Interviewer: An arginine on one of the target's strands meets three binder side chains at once. What proteins are we looking at?

Designer: The target is ribonuclease P protein component 2 from Candidatus Bathyarchaeota, possibly just one domain of it, and its partner is a 91-residue minibinder. Every structure here is predicted, and every verdict on binding is calculated from those structures, not measured.

Interviewer: The target sequence is: MYAWFWGEKGVMVRVGRGKRRYLLFHLTTEGGRPEAWRVEKAVYEAYKKLFGVKGLSEAELAWISYEENSGFGILRCSHRAVARVRTALTLIDELDGRKARICTVRVSGTGKTLKKTLSQMKSS

The starting binder is: MSEEEEIEKLKKELEKEGIVFKNPGKDENSFKIGAYALADFIAQEDKSGSSLEYHSKFMEEAKKALEGSSEEKEEFVRELLKKLIKVKKNQ

Predicted structure:
């Protein structure tokens, strides 16, 4: 009856729509500052190496922002993928031939909370 | 609760978070997922945070263990699980 049910109602019901989470992260590196595109590429590649193309698709990653001067950035993902994203960030230990570490500073259901957190940290 | 029971309970908790922990010593990918997830959780629970130097040393040790036998990989991950349990108890 599945096809009849869908056809009769004329509406595709999106089931299993997951919540989103935002991650505020901070890149620490020795020496020179990496360019934003390289940080983004490294994060996506690290995730894909660990969890595959299917896992990457299911994570619903979105690159929200990254400030090259400070090393702070914001990612968005499915709430189900938060631990996997954090694991992928930990995989990164080098950028541009220099030691690197990406730390998850805070996770929130809204970007607004993370923007506030970031603003407070920069005013110190 | 025995140390083995605590370790198994923690593994199940991590699996609920989407981190497959079934065979961390079986292959390179399984080891990386287990080891790096544990490193992240340890750093988060410690609250002192980890430095770039600490992370670099951890990664050097993890890469060395990666080249080892399945038994060496499993022992490395097991020691991380023990450390995480201790850090959680200190909270």
């Amino acid at each position: 009856m599945y096809a009849w049910f869908w056809g009769e109602k004329g509406v595709m019901v999106r089931v299993g729509r997951g919540k989103r989470r935002y991650l505020l992260f901070h890149l620490t590196t020795e020496g020179g500052r990496p360019e934003a595109w390289r940080v983004e590429k490294a994060v996506y590649e690290a995730y894909k190496k660990l969890f595959g193309v299917k896992g990457l698709s299911e994570a619903e990653l979105a690159w929200i922002s990254y400030e090259e001067n400070s090393g702070f950035g914001i990612l968005r993902c499915s709430h189900r993928a938060v631990a996997r994203v954090r694991t992928a960030l930990t995989l990164i230990d080098e950028l541009d031939g220099r030691k690197a570490r990406i730390c998850t500073v805070r996770v929130s259901g809204t970007g607004k909370t993370l923007k506030k957190t970031l603003s407070q940290m920069k005013s110190s | 609760m025995s140390e083995e029971e605590e370790i198994e309970k923690l593994k199940k908790e991590l699996e609920k978070e989407g981190i497959v922990f079934k065979n961390p010593g079986k292959d390179e990918n399984s080891f990386k997922i287990g080891a790096y997830a544990l490193a992240d959780f340890i750093a988060q629970e410690d609250k002192s945070g980890s430095s770039l130097e600490y992370h670099s040393k951890f990664m050097e040790e993890a890469k060395k263990a990666l080249e080892g036998s399945s038994e060496e990989k499993e022992e490395f991950v097991r020691e991380l699980l023990k450390k995480l349990i201790k850090v959680k108890k200190n909270q």

How do they meet?

Designer: The binder's second helix lies against target helix residues, including L50, R86, T87 and T90. Its third helix and the preceding loop reach target D93, K99 and that arginine, R101. Each step makes one replacement in the parent, the best design so far.

Interviewer: Binder N29 touches target L50 and hydrogen-bonds to its backbone. Is N29S a worse binder than the parent?

Designer: Yes, it is predicted to bind far worse. Serine makes no lasting contact, the binder shifts, and contacts with target R84, R86 and T90 are lost. It is probably too short to reach L50.

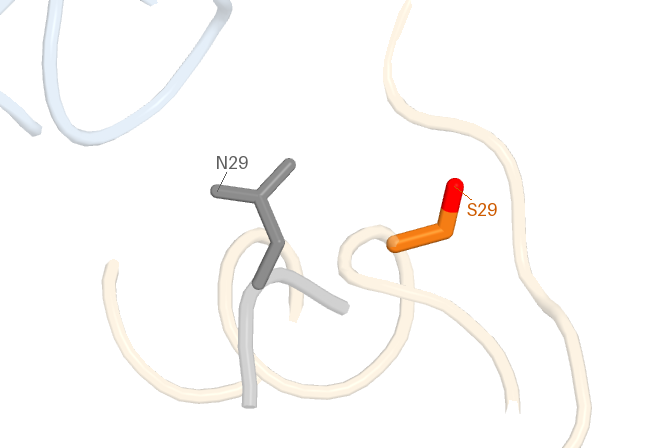
N29S, with the old binder overlaid on the new pose and no target residue near enough to draw; close-ups show old side chains gray, new ones orange and target residues blue. These views use one predicted model apiece and draw its polar contacts as dashes; the discussion ignores those that don't recur across predictions.

Interviewer: Binder A37, in the second helix, rests against target T87. Would A37H help or hurt?

Designer: Hurt, badly, in the prediction. Histidine touches target A83 and hydrogen-bonds to T87, but binder N29 stops packing against L50. Despite its new contacts, the ring may be too bulky here.

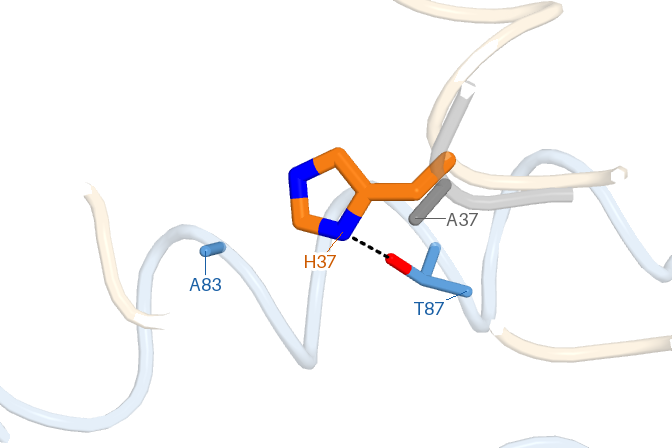
A37H beside target A83 and T87.

Interviewer: Claim: A37L, replacing that same alanine against T87, beats the parent. Agree or disagree?

Designer: Disagree; modelled binding is much worse. Leucine finds no stable contact, and the binder moves, gaining a contact at target T90 but leaving A83 and R84. That suggests crowding even by a nonpolar side chain.

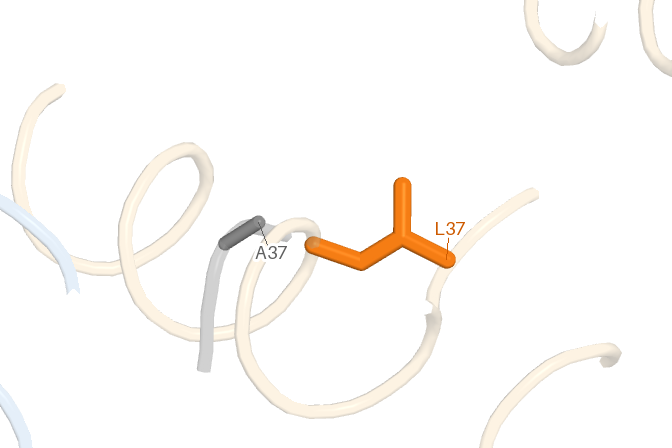
A37L, with the old binder overlaid on the new pose and no target residue near enough to draw.

Interviewer: Binder L52, in the third helix, nestles among target T28, T29, E30, K99, A100 and R101. Tell me plainly whether L52Y helps or harms.

Designer: It harms predicted binding severely. No reliable arrangement of the complex emerges. Leucine can lie against the carbon portions of these mostly polar residues, where tyrosine may be too long and rigid.

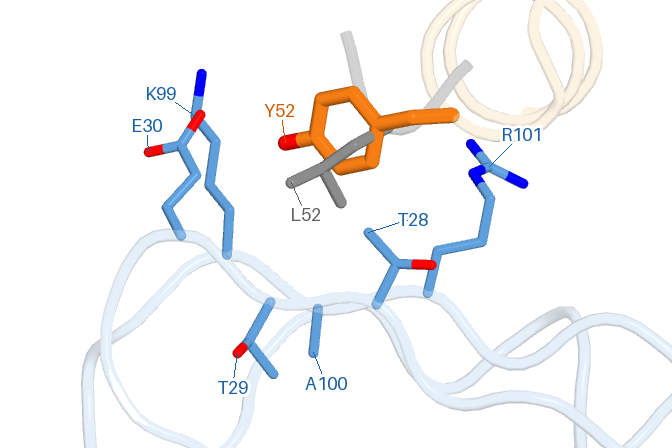
L52Y with target T28, T29, E30 and K99 to R101.

Interviewer: Further along that helix, M59 leans on target D93. Is the binder worse after M59K?

Designer: Yes, far worse by prediction, and its placement becomes uncertain. Lysine near aspartate sounds attractive, but perhaps this spot needs methionine's uncharged packing, with binder K63 already supplying a positive charge.

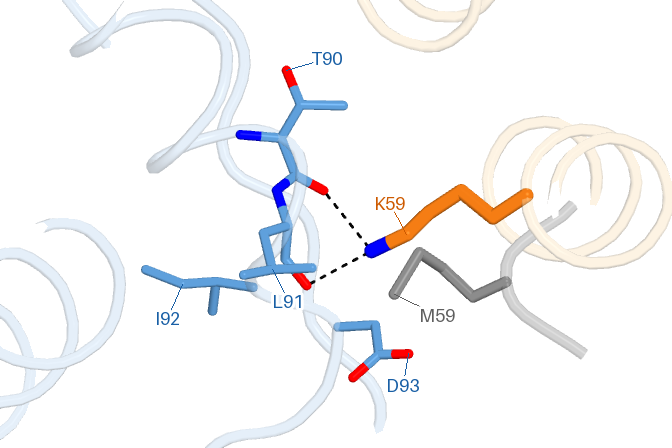
M59K beside target T90 to D93.

Interviewer: K63 forms a salt bridge with target D93. Would K63R help or hurt?

Designer: The model says it hurts greatly. Arginine keeps the bridge, yet distant contacts disappear: binder G18 and I19 with target R84, and N29's packing with L50. The local contacts don't explain why.

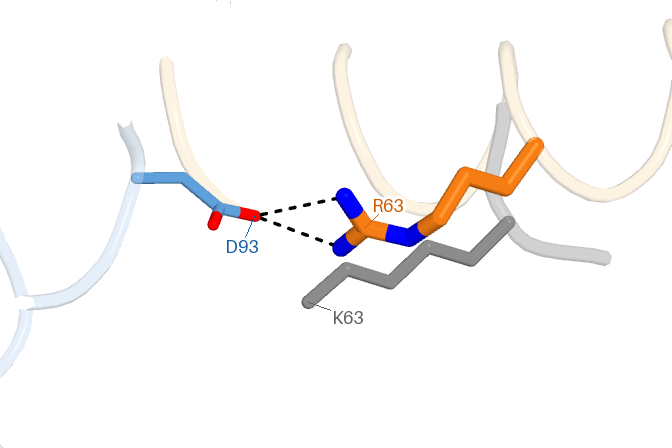
K63R with target D93.

Interviewer: In the second helix, Y36 covers target T90 and L91. Claim: Y36L is the better binder. Agree?

Designer: Disagree; it is expected to bind much worse. Leucine touches target L50 and T87 instead, and the binder slides off A83 and R84. It probably cannot replace the broad, flat face of a ring.

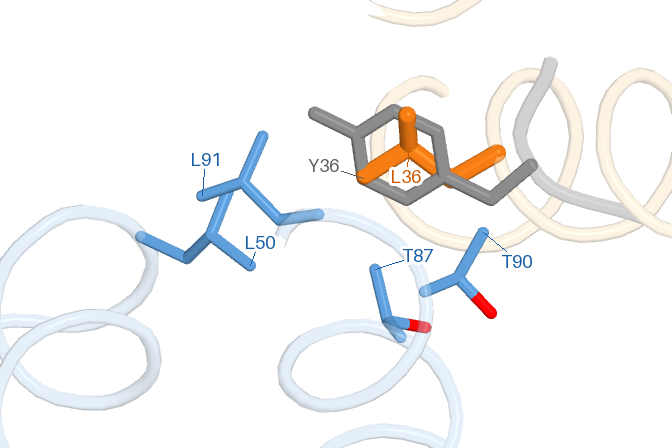
Y36L near target L50, T87, T90 and L91, with the old binder overlaid on the new pose.

Interviewer: Binder S50, in the loop before the third helix, hydrogen-bonds to target R101. Plainly, does S50Q help or harm?

Designer: It helps predicted binding, and this variant becomes the parent. Glutamine gives up that bond and packs against target C103, while binder G18 loses its backbone bond to R84. Reaching further across the target's strand may outweigh both losses.

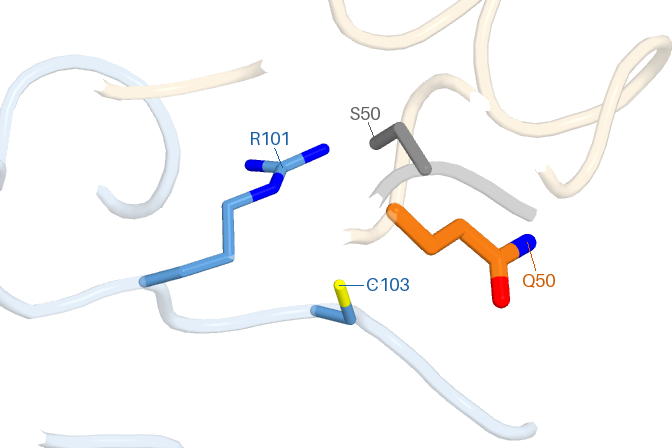
S50Q with target R101 and C103.

Interviewer: Binder H55, in the third helix, hydrogen-bonds to the backbones of target T90 and I92 and touches T90, D93 and R101. Does H55Y bind worse than the new parent?

Designer: Yes, the prediction is far worse, with no trustworthy pose. Histidine's compact ring offers two nitrogens for hydrogen bonding, a geometry that the longer tyrosine presumably cannot copy.

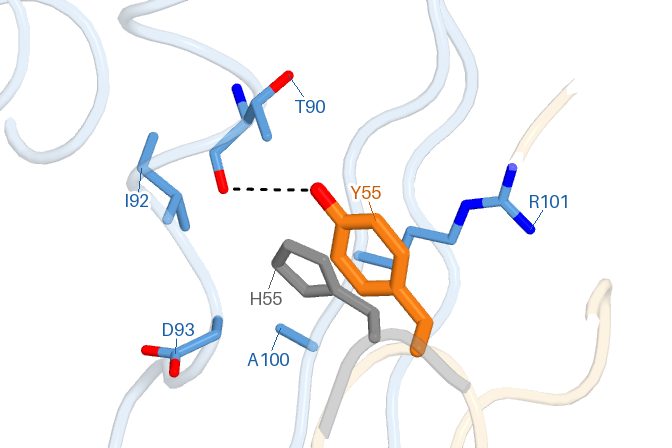
H55Y among target T90, I92, D93, A100 and R101.

Interviewer: In this parent, Y36 touches target L50 as well as T90 and L91. Would Y36Q help or hurt?

Designer: Hurt, and computed binding falls a long way. The model cannot place the binder with confidence. A flexible, polar amide is probably poor cover for a patch containing two leucines.

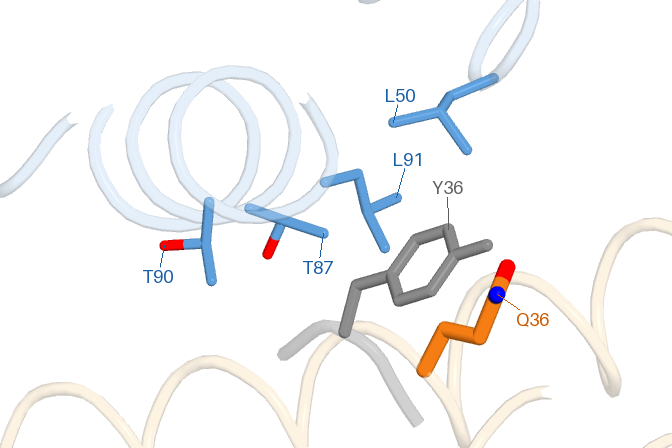
Y36Q with target L50, T87, T90 and L91.

Interviewer: Binder L52 still sits between target T28 to E30 and K99 to R101. Claim: L52Y improves on the parent now that it carries S50Q. Agree?

Designer: Disagree; predicted binding is again far worse, and the pose is unresolved. The nearby glutamine apparently does nothing to make room for tyrosine.

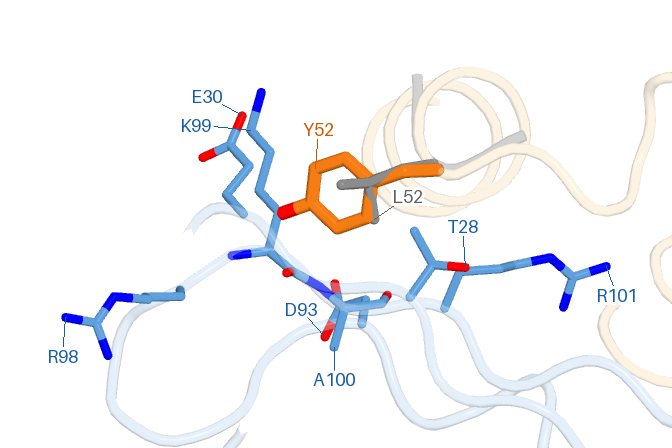
L52Y overlaid on the parent's pose, with target T28, E30, D93 and R98 to R101.

Interviewer: Back to binder A37, against target T87. Tell me plainly whether A37F helps or harms.

Designer: It does major harm in the model. Phenylalanine only grazes T87, and the binder shifts, pulling I19 off target A83, and K32 and I33 off L50. Three larger residues faring so poorly suggests that the helices need to sit close here.

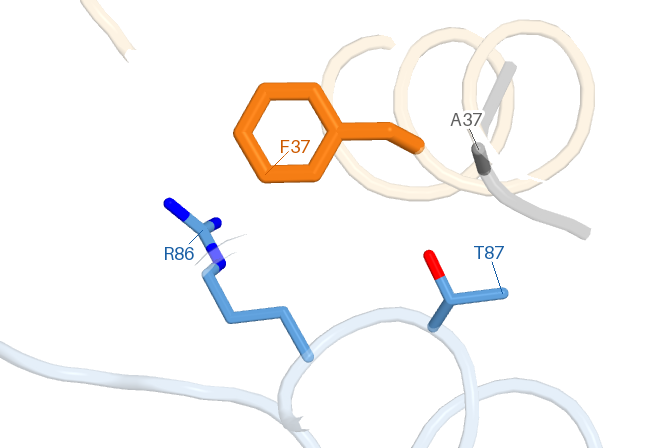
A37F beside target R86 and T87.

Interviewer: Is the binder worse after L52P, which replaces the leucine touching those six target residues?

Designer: Yes, it is computed to be much worse, and no dependable pose appears. Proline lacks leucine's reach and restricts the backbone, so it may underfill the site or distort the helix.

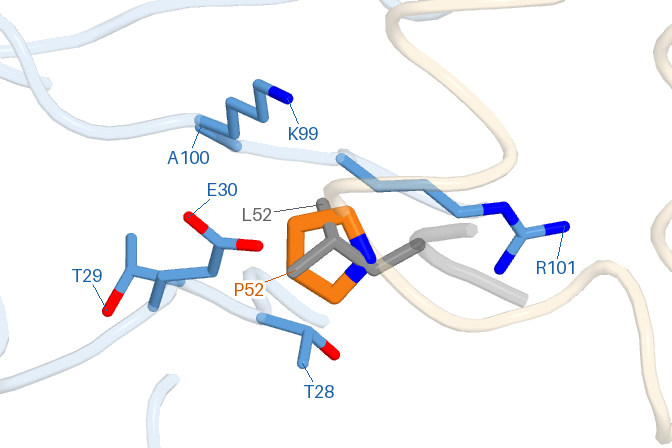
L52P with target T28, T29, E30 and K99 to R101.

Interviewer: In the parent, loop residue G49 hydrogen-bonds through its backbone to target R101. Would G49A help or hurt?

Designer: Help, according to the prediction, so the parent now carries G49A/S50Q. Alanine keeps that bond, and binder Q50 gains its own backbone bond to R101. Alanine allows fewer backbone shapes than glycine, so it may steady the loop against the arginine.

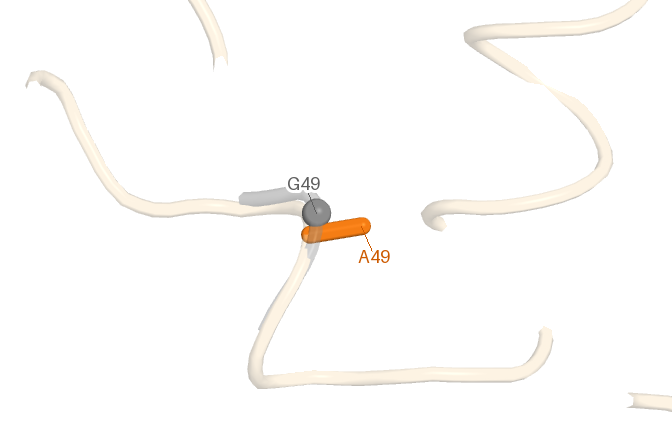
G49A, with no target residue near enough to draw.

Interviewer: Claim: Y36F, removing the hydroxyl from the ring over target L50, T90 and L91, beats this parent. Agree?

Designer: Disagree; it is predicted to be about equal, so tyrosine stays. Phenylalanine keeps T90 and L91, though it and binder K32 both lose L50. Set beside leucine and glutamine, this suggests that the ring matters much more than the hydroxyl.

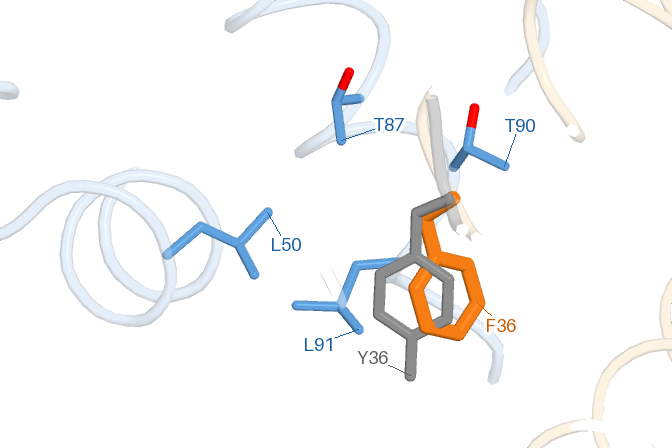
Y36F with target L50, T87, T90 and L91.

Interviewer: Binder N29 still hydrogen-bonds to the backbone of target L50. Plainly, does N29K help or harm?

Designer: Neither, really, in the prediction, and the parent stands. Lysine just brushes target K49 and L50, and binder Y36 loses L50. The hydrogen bond thus looks dispensable in this parent. Lysine may retain some reach that serine lacks, though serine's result comes from a different parent.

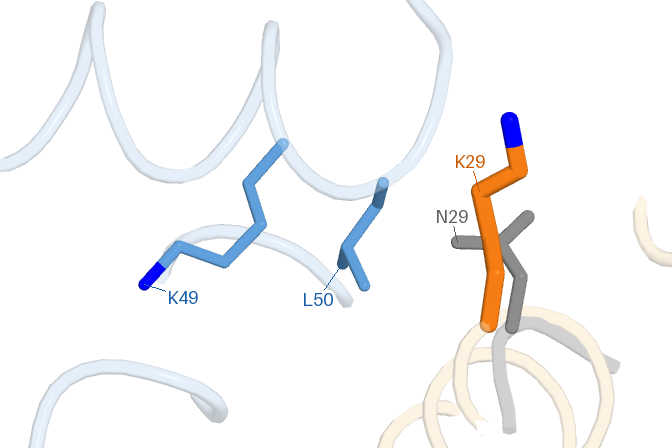
N29K near target K49 and L50.

Interviewer: Binder Q50 packs against target C103 and bonds through its backbone to R101. Is Q50W a worse binder?

Designer: No, modelled binding is about the same, so glutamine remains. Tryptophan keeps the backbone bond and lies against R101 instead of C103. Binder A49 and H55 lose hydrogen bonds to R101, and Y36 loses L50. Aromatic packing on the arginine may offset those losses.

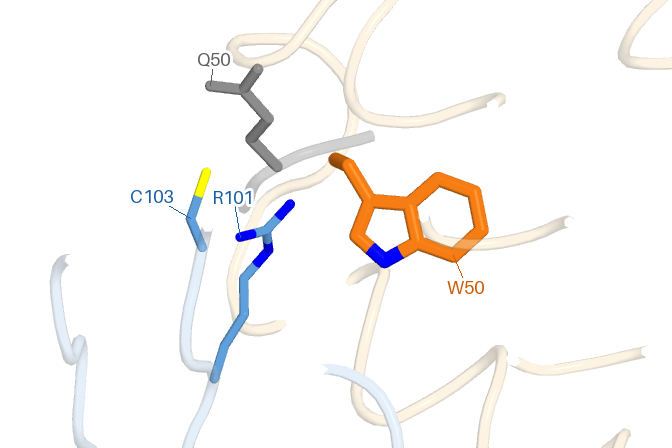
Q50W with target R101 and C103.

Interviewer: Binder D40, in the second helix, packs against target R86 and forms a salt bridge with it. Would D40F help or hurt?

Designer: Hurt, heavily, as computed. There is no convincing pose to inspect. Phenylalanine removes the charge and adds bulk, and either change could be responsible.

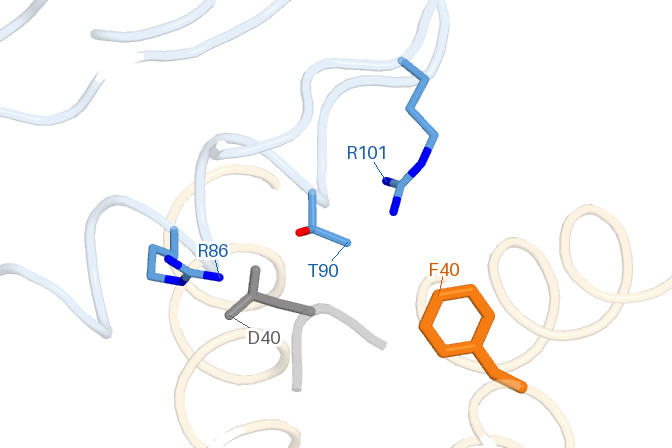
D40F overlaid on the parent's pose, with target R86, T90 and R101.

Interviewer: Claim: D40A, another replacement for R86's salt-bridge partner, binds better than the parent. Agree?

Designer: Disagree; its predicted binding is far worse. Alanine touches target T87 and T90 as the binder shifts. Binder Q44 finds T90, I102 and C103, but I19 leaves A83 and R84, and N29 loses its bond to L50. With both a small and a large uncharged residue faring poorly, the salt bridge probably holds the helix in register.

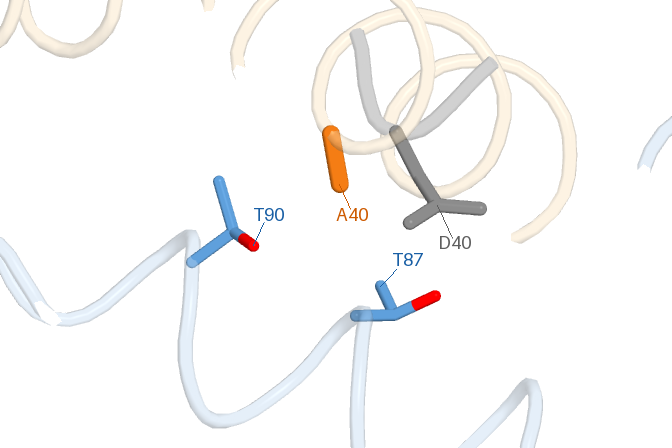
D40A with target T87 and T90, the old binder overlaid on the new pose.

Interviewer: Which design comes out best overall?

Designer: G49A/S50Q, which is predicted to bind better than the start and has a confidently modelled interface. Its sequence is: MSEEEEIEKLKKELEKEGIVFKNPGKDENSFKIGAYALADFIAQEDKSAQSLEYHSKFMEEAKKALEGSSEEKEEFVRELLKKLIKVKKNQ

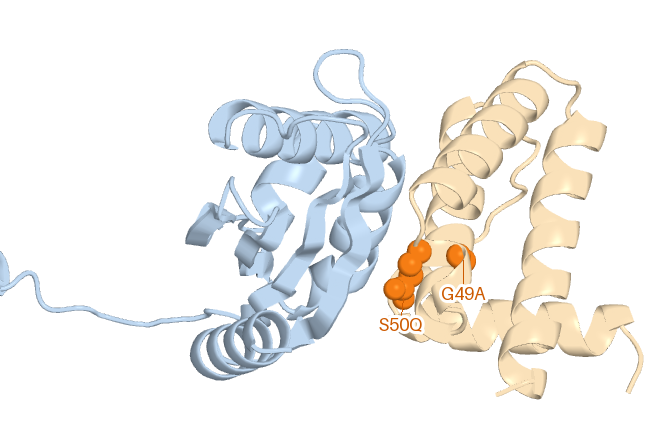
The final complex, target pale blue and binder pale orange, with the side chains at binder positions 49 and 50 as orange spheres.

Interviewer: So what does this target want from a binder?

Designer: Along the second helix, the predictions favor an aromatic ring at 36 over target T90 and L91, a small alanine at 37 against T87, and aspartate at 40 paired with R86. Position 29 accepts asparagine or lysine beside target L50.

In the third helix, they favor leucine at 52 between the target's strands, histidine at 55 bonding to the target's backbone, and methionine at 59 and lysine at 63 beside D93, although those last three each rest on a single alternative. The gains come from the loop by target R101, with alanine at 49 and a longer side chain at 50, where glutamine and tryptophan do about equally well.

They argue against serine at 29, losing the ring at 36, bulk at 37, losing the charge at 40, and tyrosine or proline at 52. They also disfavor tyrosine at 55, lysine at 59 and even the conservative arginine at 63.